Student: This site on a DUF1993 domain-containing protein from leotiomyceta mixes greasy side chains with charges of both signs. How does a binder cover the former without stranding the latter away from water?

The target sequence: MSGISLYDVSVPVFTRGVESLKAILTKAEEHAASEGISADSYVGERLTESMLPLSFQVQVVSNTVKKFVWRVTGVEIEAWEDNETTMEQLKARLQKTLDLLASADAKAFQGKEETVVELQMGKQGSRNLPAKDYLLKYAIPNFFFHVQTAYCILRAKGVPLGKTDYLAAHLVGTQ

The starting 80-residue minibinder: GVEIDKNIKNLDEAMDDFAKKLKEEFPDLVDPEEFKKDIKKELDKVMPNDIYDDDEEMSAFKFLAQEKAKKYKEKQEKKK

Backbone model:
Amino acid sequence: MSGISLYDVSVPVFTRGVESLKAILTKAEEHAASEGISADSYVGERLTESMLPLSFQVQVVSNTVKKFVWRVTGVEIEAWEDNETTMEQLKARLQKTLDLLASADAKAFQGKEETVVELQMGKQGSRNLPAKDYLLKYAIPNFFFHVQTAYCILRAKGVPLGKTDYLAAHLVGTQ
Amino acid sequence: GVEIDKNIKNLDEAMDDFAKKLKEEFPDLVDPEEFKKDIKKELDKVMPNDIYDDDEEMSAFKFLAQEKAKKYKEKQEKKK
């Protein structure tokens, strides 16, 4: 009688997304090496002046996961400094995020679908949502917004990224 | 360097705290009210719609605040 749990549509989805982003950064490093340039030159790159750079995009990806786990399960997670200046540091941050997701206990998500989460919206105040709505209406769209922004920054810099680089981790078991 | 108090969850309080610390570090370069005005303007530029999670807005503020602190440090060092 098992259905789809909150865990099933969150932790594995974020895990595959973070794996995808980590692979994208690795491909950027390989490209930089083939061009004789430092991959660290990508860390401060932006799509446009009014959008924040690659490092910010990666930091928000991980912070979205951290906040989701904390808001749904109540498990305290130490603060991470948002101070990366190298690709190696950004990849290390993504590995910490994968480790966090791997440590997430599926039992802590059981019965949490309707648990109220408070989403603070800055000047708009706060909004109370069931955890399922927080996940599906905010956390997942926001996570992938920043994954895609990072993808686009690197592709715009000439890294030979395609849809396969984004989707391969999501197609686990068809590799 | 100037650090944002990680226990402050309210953006306005975080701005006030950071502006105060920035004035203490760079007393000849920083007007706290001008700093807060400028960073609110910058936040509007990078987050052009008013509907967003406090966490993301706080993250953007932290990023912009550190960029400004770096620029003040560079200005102070360029004075001979």

Tutor: We can follow that through the binder's mutations. All structures and outcomes here are computed predictions, not measurements.

Student: Does D53E do anything to binding?

Tutor: Yes, it strengthens predicted binding. In the binder's loop before helix 3, Asp53 pairs with target Arg71, whereas Glu53 forms salt bridges with both Arg71 and Lys67 of the target. The extra methylene probably supplies the reach. Although some neighbouring hydrogen bonds disappear, this becomes the working design.

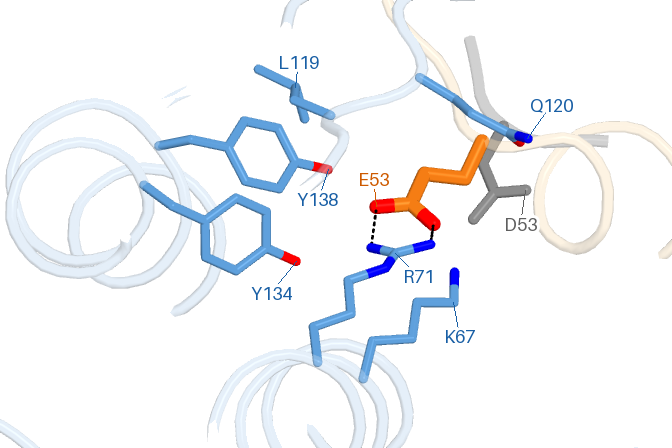
D53E near target Lys67 and Arg71, with the old side chain in gray laid onto the new pose, the new one in orange and target residues in blue. Here and below, any dashes link polar atoms that lie close in one sampled model; the text follows the consensus of the predictions, so the two can differ.

Student: Does E53I/E56F/S59T give better affinity than the working design has?

Tutor: No, much poorer predicted affinity. Binder Ile53 touches target Tyr138 but forfeits both salt bridges, and the pose shifts. The new phenylalanine on helix 3 meets target Val60, Asn142 and His146, apparently without making up for the lost charges.

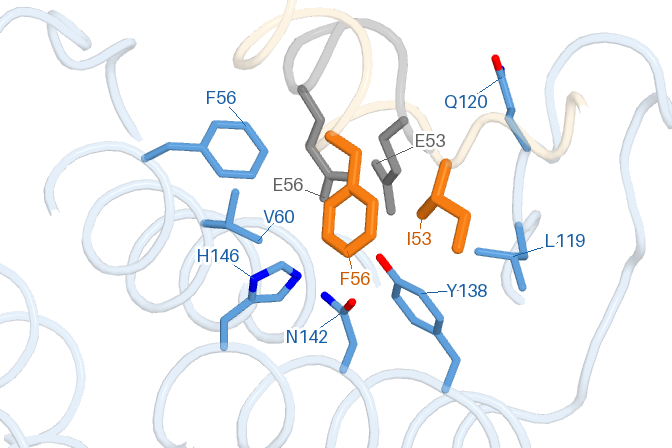
E53I and E56F near target Val60, Tyr138 and His146.

Student: How would you categorise E24K: affinity-enhancing, reducing or neutral?

Tutor: Strongly affinity-reducing, in the prediction. Neither side chain at this helix 1 position keeps contact with the target, and small packing changes elsewhere don't explain the drop.

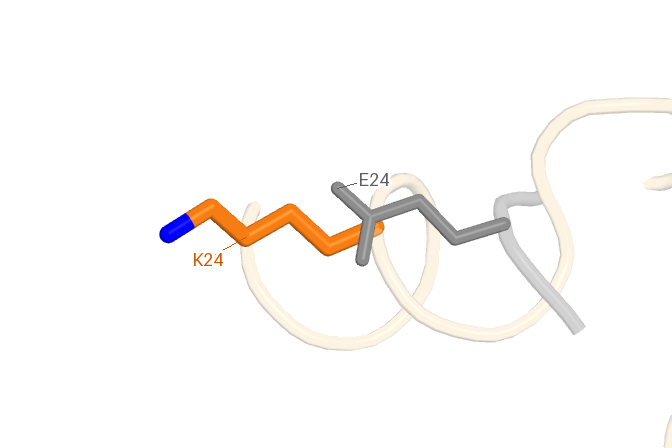
E24K, with no target residue close enough to draw.

Student: True or false: K6N/M47K/E56I would outperform the working design.

Tutor: False, it is expected to underperform. Binder Asn6 gives up lysine's salt bridge to target Glu81, and binder Lys47 finds no steady partner. The isoleucine touches target Val60, as the glutamate does. The pose also shifts, so blame is hard to assign.

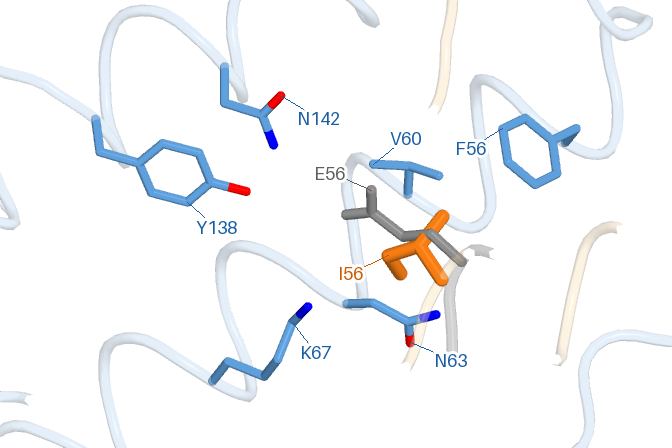
E56I near target Val60 and Lys67.

Student: Does D44E/D50N/Y52L/S59R impair binding?

Tutor: Yes, modelled binding suffers. Binder positions 44 and 50 let go of target Lys123, and position 52 loses its backbone hydrogen bond to target Gly122. Binder Arg59 pairs with target Asp82 but approaches target Arg93, which may repel it.

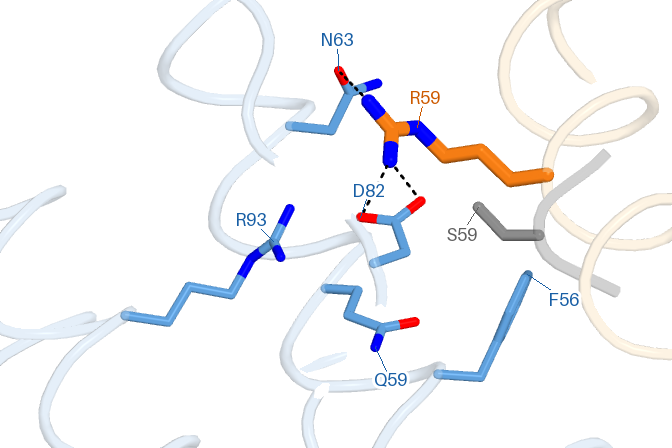
S59R near target Asn63, Asp82 and Arg93.

Student: Does D50M/E56H/F63A affect binding at all?

Tutor: Yes, it greatly weakens predicted binding. Binder position 50 trades target Lys123 for Phe56, while the histidine stays against target Val60. Shrinking binder Phe63 retains target Pro53 but loses Arg46. Removing two acids near a basic surface may also matter.

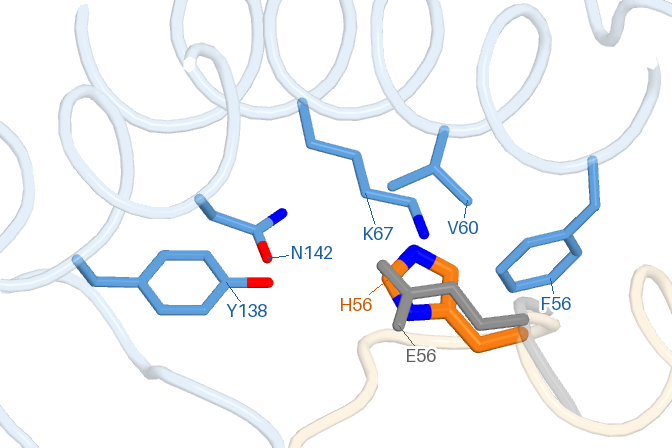
E56H near target Val60 and Lys67.

Student: Does E56L alone improve affinity?

Tutor: No, computed affinity is poorer. Binder Leu56 keeps the contact with target Val60 and adds target Phe56. I infer that an acid suits this spot, near target Lys67 and Asn142, better than extra hydrophobic contact does.

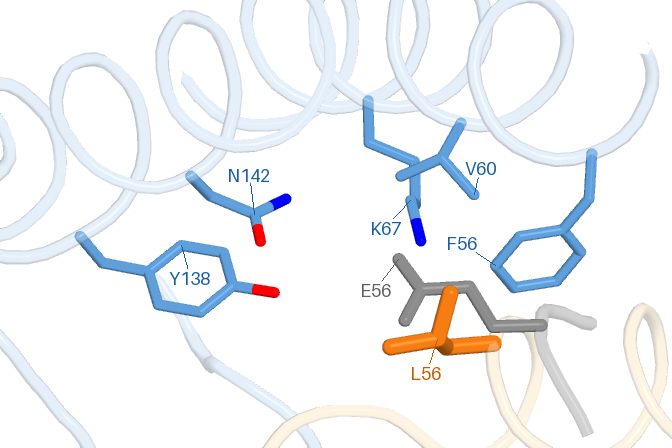
E56L near target Phe56, Val60 and Lys67.

Student: Is S59T/F63V/Q66L enhancing, reducing or neutral?

Tutor: It is predicted to enhance affinity. Along helix 3, Thr59 keeps serine's hydrogen bond to target Asp82 and adds contact with target Gln59. Binder Val63 rests on target Pro53 and Phe56, rather than Pro53 and Arg46. Binder Leu66 reaches target Asn83, where glutamine has no steady contact, and binder Asp54 regains its hydrogen bonds to the target backbone. The helix may simply seat better. All three mutations join the working design.

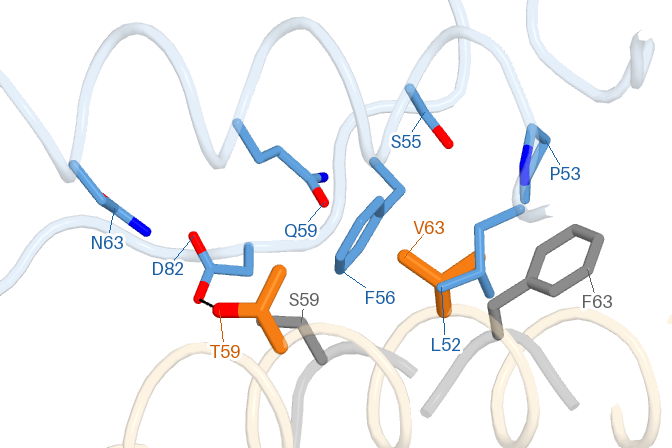
S59T and F63V near target Pro53, Phe56 and Asp82.

Student: True or false: I4F/D50G/I51D/K62R would beat that design.

Tutor: True, it is predicted to bind better. Binder Gly50 gains a backbone hydrogen bond with target Lys123, perhaps because glycine allows bends that other residues resist. Binder position 51 moves from target Met121 to Gln124. Binder Arg62 preserves lysine's salt bridge to target Asp82, which the new phenylalanine only grazes. The four share the credit and are carried forward.

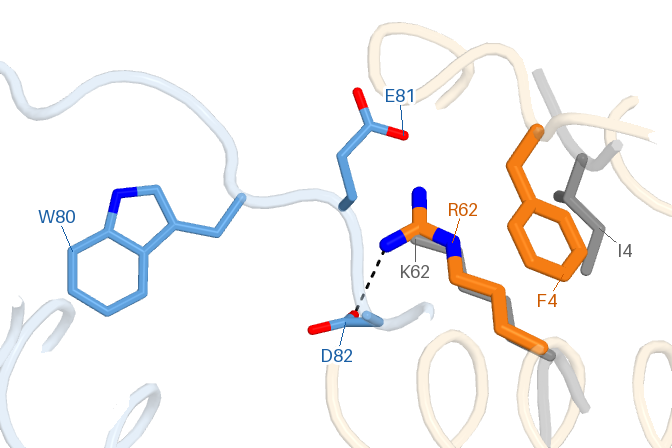
K62R and I4F near target Trp80, Glu81 and Asp82.

Student: Does F4I/E53D/T59S impair binding?

Tutor: Yes, these reversions impair predicted binding. Binder Asp53 holds target Lys67 but loses Arg71, again suggesting that aspartate is too short to engage both. Binder Ser59 also loses contact with target Gln59, while position 4 remains peripheral.

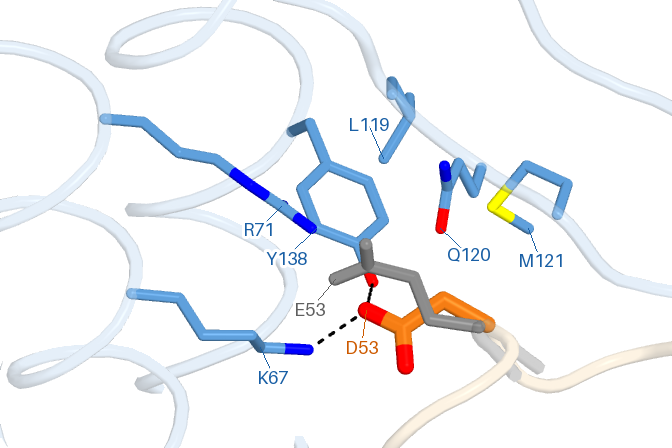
E53D near target Lys67, Arg71 and Tyr138.

Student: Does E53I/D55Y/A60S/V63M change binding?

Tutor: Yes, modelled binding is far weaker. Binder positions 53 and 55 lose their salt bridges, and Ser60 scarcely reaches target Leu52 and Phe56. Binder Tyr55 gains hydrogen bonds to target Thr64 and Asn142, and the methionine adds target Ser55, but these seem poor compensation.

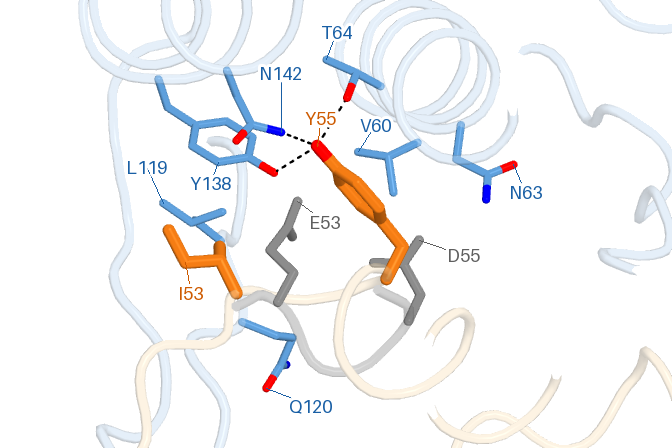
E53I and D55Y near target Thr64, Tyr138 and Asn142.

Student: Does K6N/E53I/E56G offer better affinity than the working design?

Tutor: No, predicted affinity falls sharply. Each mutation removes charge pairing, respectively with target Glu81, with Lys67 and Arg71, and with Lys67. Binder Asp54 picks up both basic residues, apparently to little avail.

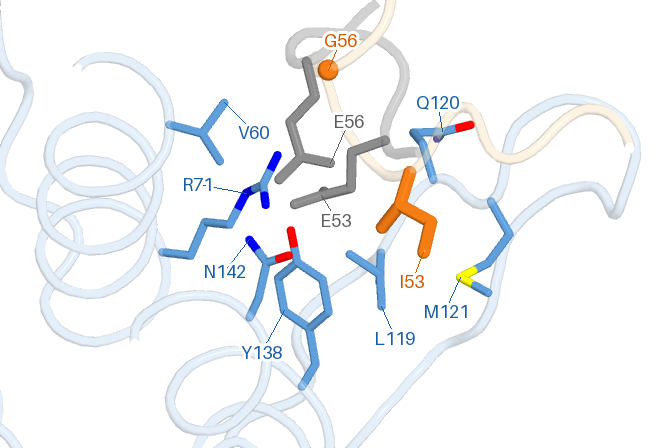
E53I and E56G near target Val60, Arg71 and Tyr138.

Student: Which category fits K45R/A60L/L66V?

Tutor: Strongly affinity-reducing, as modelled. On binder helix 2, Lys45 lies against target Glu49 and Ser50, whereas arginine brings its charge close to target Arg46. Binder Leu60 touches target Leu52 and Phe56 just as alanine does, but binder Met47 and Leu64 lose their hold on that patch, which suggests crowding. The valine retains target Asn83.

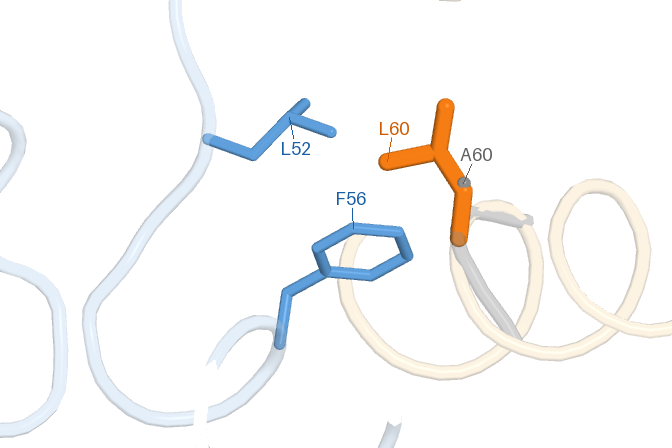
A60L near target Leu52 and Phe56.

Student: True or false: D44A would outperform the working design.

Tutor: False, they are predicted to tie. By now binder Asp44, on helix 2, only brushes target Lys123, so alanine probably has little to lose. The working design keeps Asp44.

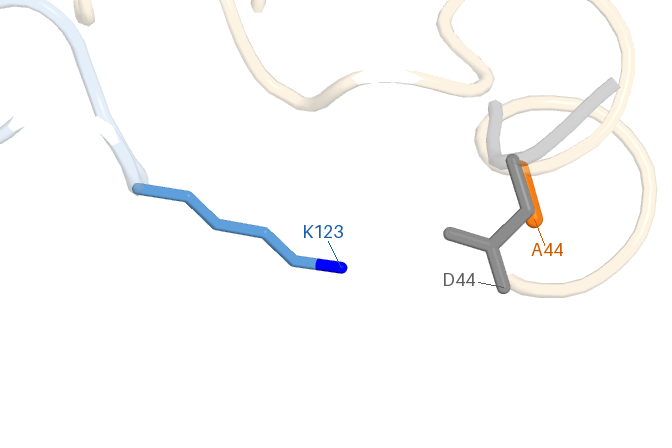
D44A near target Lys123.

Student: Does A14L/Y52F/E67K harm binding?

Tutor: Yes, predicted binding is badly impaired. Binder Glu67 forms a salt bridge with target Arg46, and lysine puts a like charge there instead. Binder Phe52 also loses tyrosine's contact with target Phe56, while binder position 14 stays off the interface. Repulsion is a plausible cause, though not isolated.

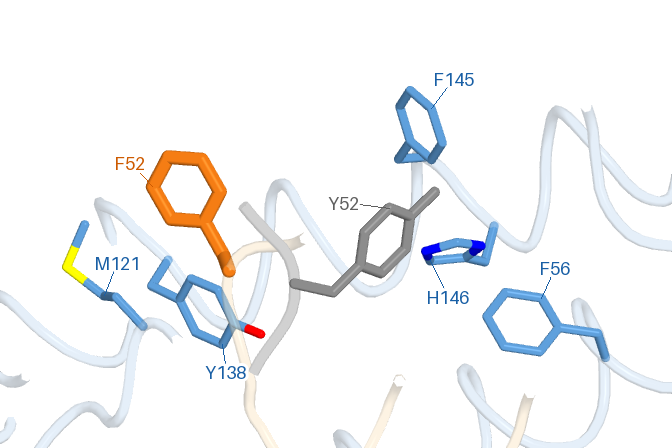
Y52F near target Phe56, Met121 and Tyr138.

Student: Does N49Y/Y52V/T59Q/L66R make any difference?

Tutor: Yes, it weakens computed binding. Binder Tyr49 keeps the backbone hydrogen bond to target Gln124, but binder Val52 and Met47 come away from target Phe56. That may outweigh the new hydrogen bonds from the glutamine to target Gln59 and from the arginine to target Asp82's backbone.

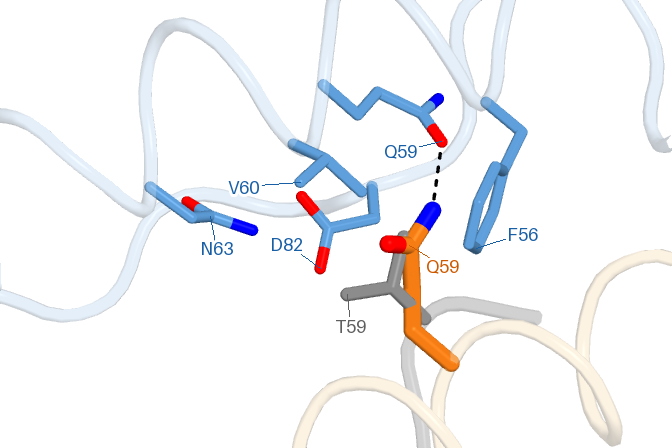
T59Q near target Phe56, Gln59 and Asp82.

Student: Does N10D/A60G/V63A/A69L give better affinity?

Tutor: No, predicted affinity is about equal, so the working design stands. Binder positions 10 and 69 make no steady contact either way. Binder Gly60 and Ala63 largely withdraw from target Leu52 and Phe56, though the alanine retains target Pro53. The contacts don't explain why this costs so little.

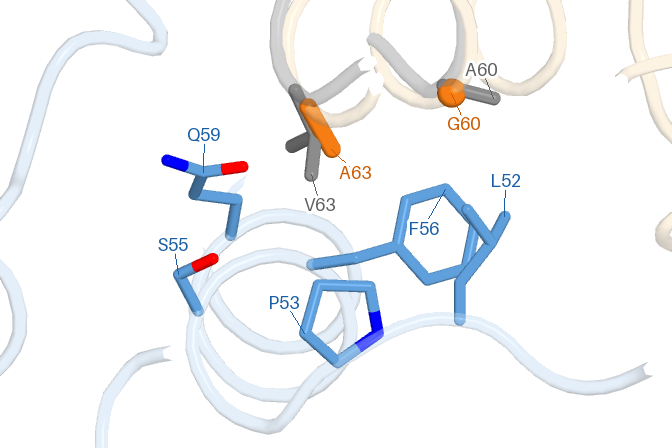
V63A and A60G near target Leu52, Pro53 and Phe56.

Student: Which design is best overall?

Tutor: The one carrying I4F/D50G/I51D/D53E/S59T/K62R/F63V/Q66L. It is predicted to bind far better than the start, with a confidently modelled interface.

Its sequence: GVEFDKNIKNLDEAMDDFAKKLKEEFPDLVDPEEFKKDIKKELDKVMPNGDYEDDEEMTAFRVLALEKAKKYKEKQEKKK

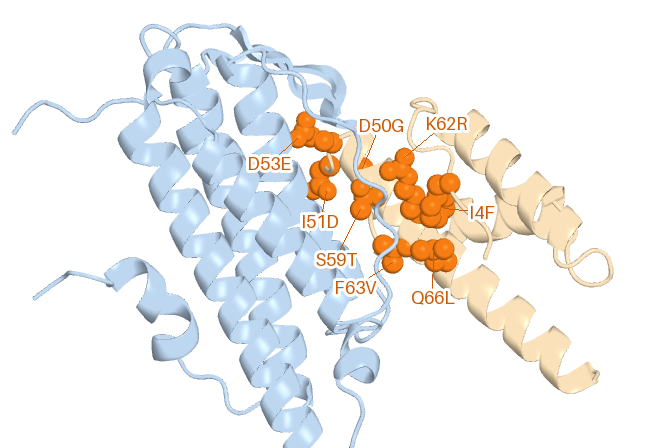
The final complex, with the target pale blue, the binder pale orange and side chains that differ from the start as orange spheres.

Student: So what does this target want from a binder?

Tutor: The predictions favor acids facing target Lys67 and Arg71. Binder Glu53 reaches both, with Asp55 and Glu56 also engaging the lysine, and single mutations support both glutamates. Further out, binder Lys6, Arg62 and Glu67 complement target Glu81, Asp82 and Arg46.

Around target Leu52, Pro53 and Phe56, they favor binder Tyr52 alongside compact helix residues: Thr59, Ala60 and Val63. Binder Gly50 and Asp54 hydrogen-bond to the target backbone, and Leu66 rests on target Asn83. These preferences are less certain, since they come from contacts and grouped mutations.

The predictions argue against swapping the central acids for hydrophobic residues, placing positive charge beside target Arg46 or Arg93, and probably adding bulk at binder position 60. Even a charge reversal away from the interface, such as E24K, can be costly in the model.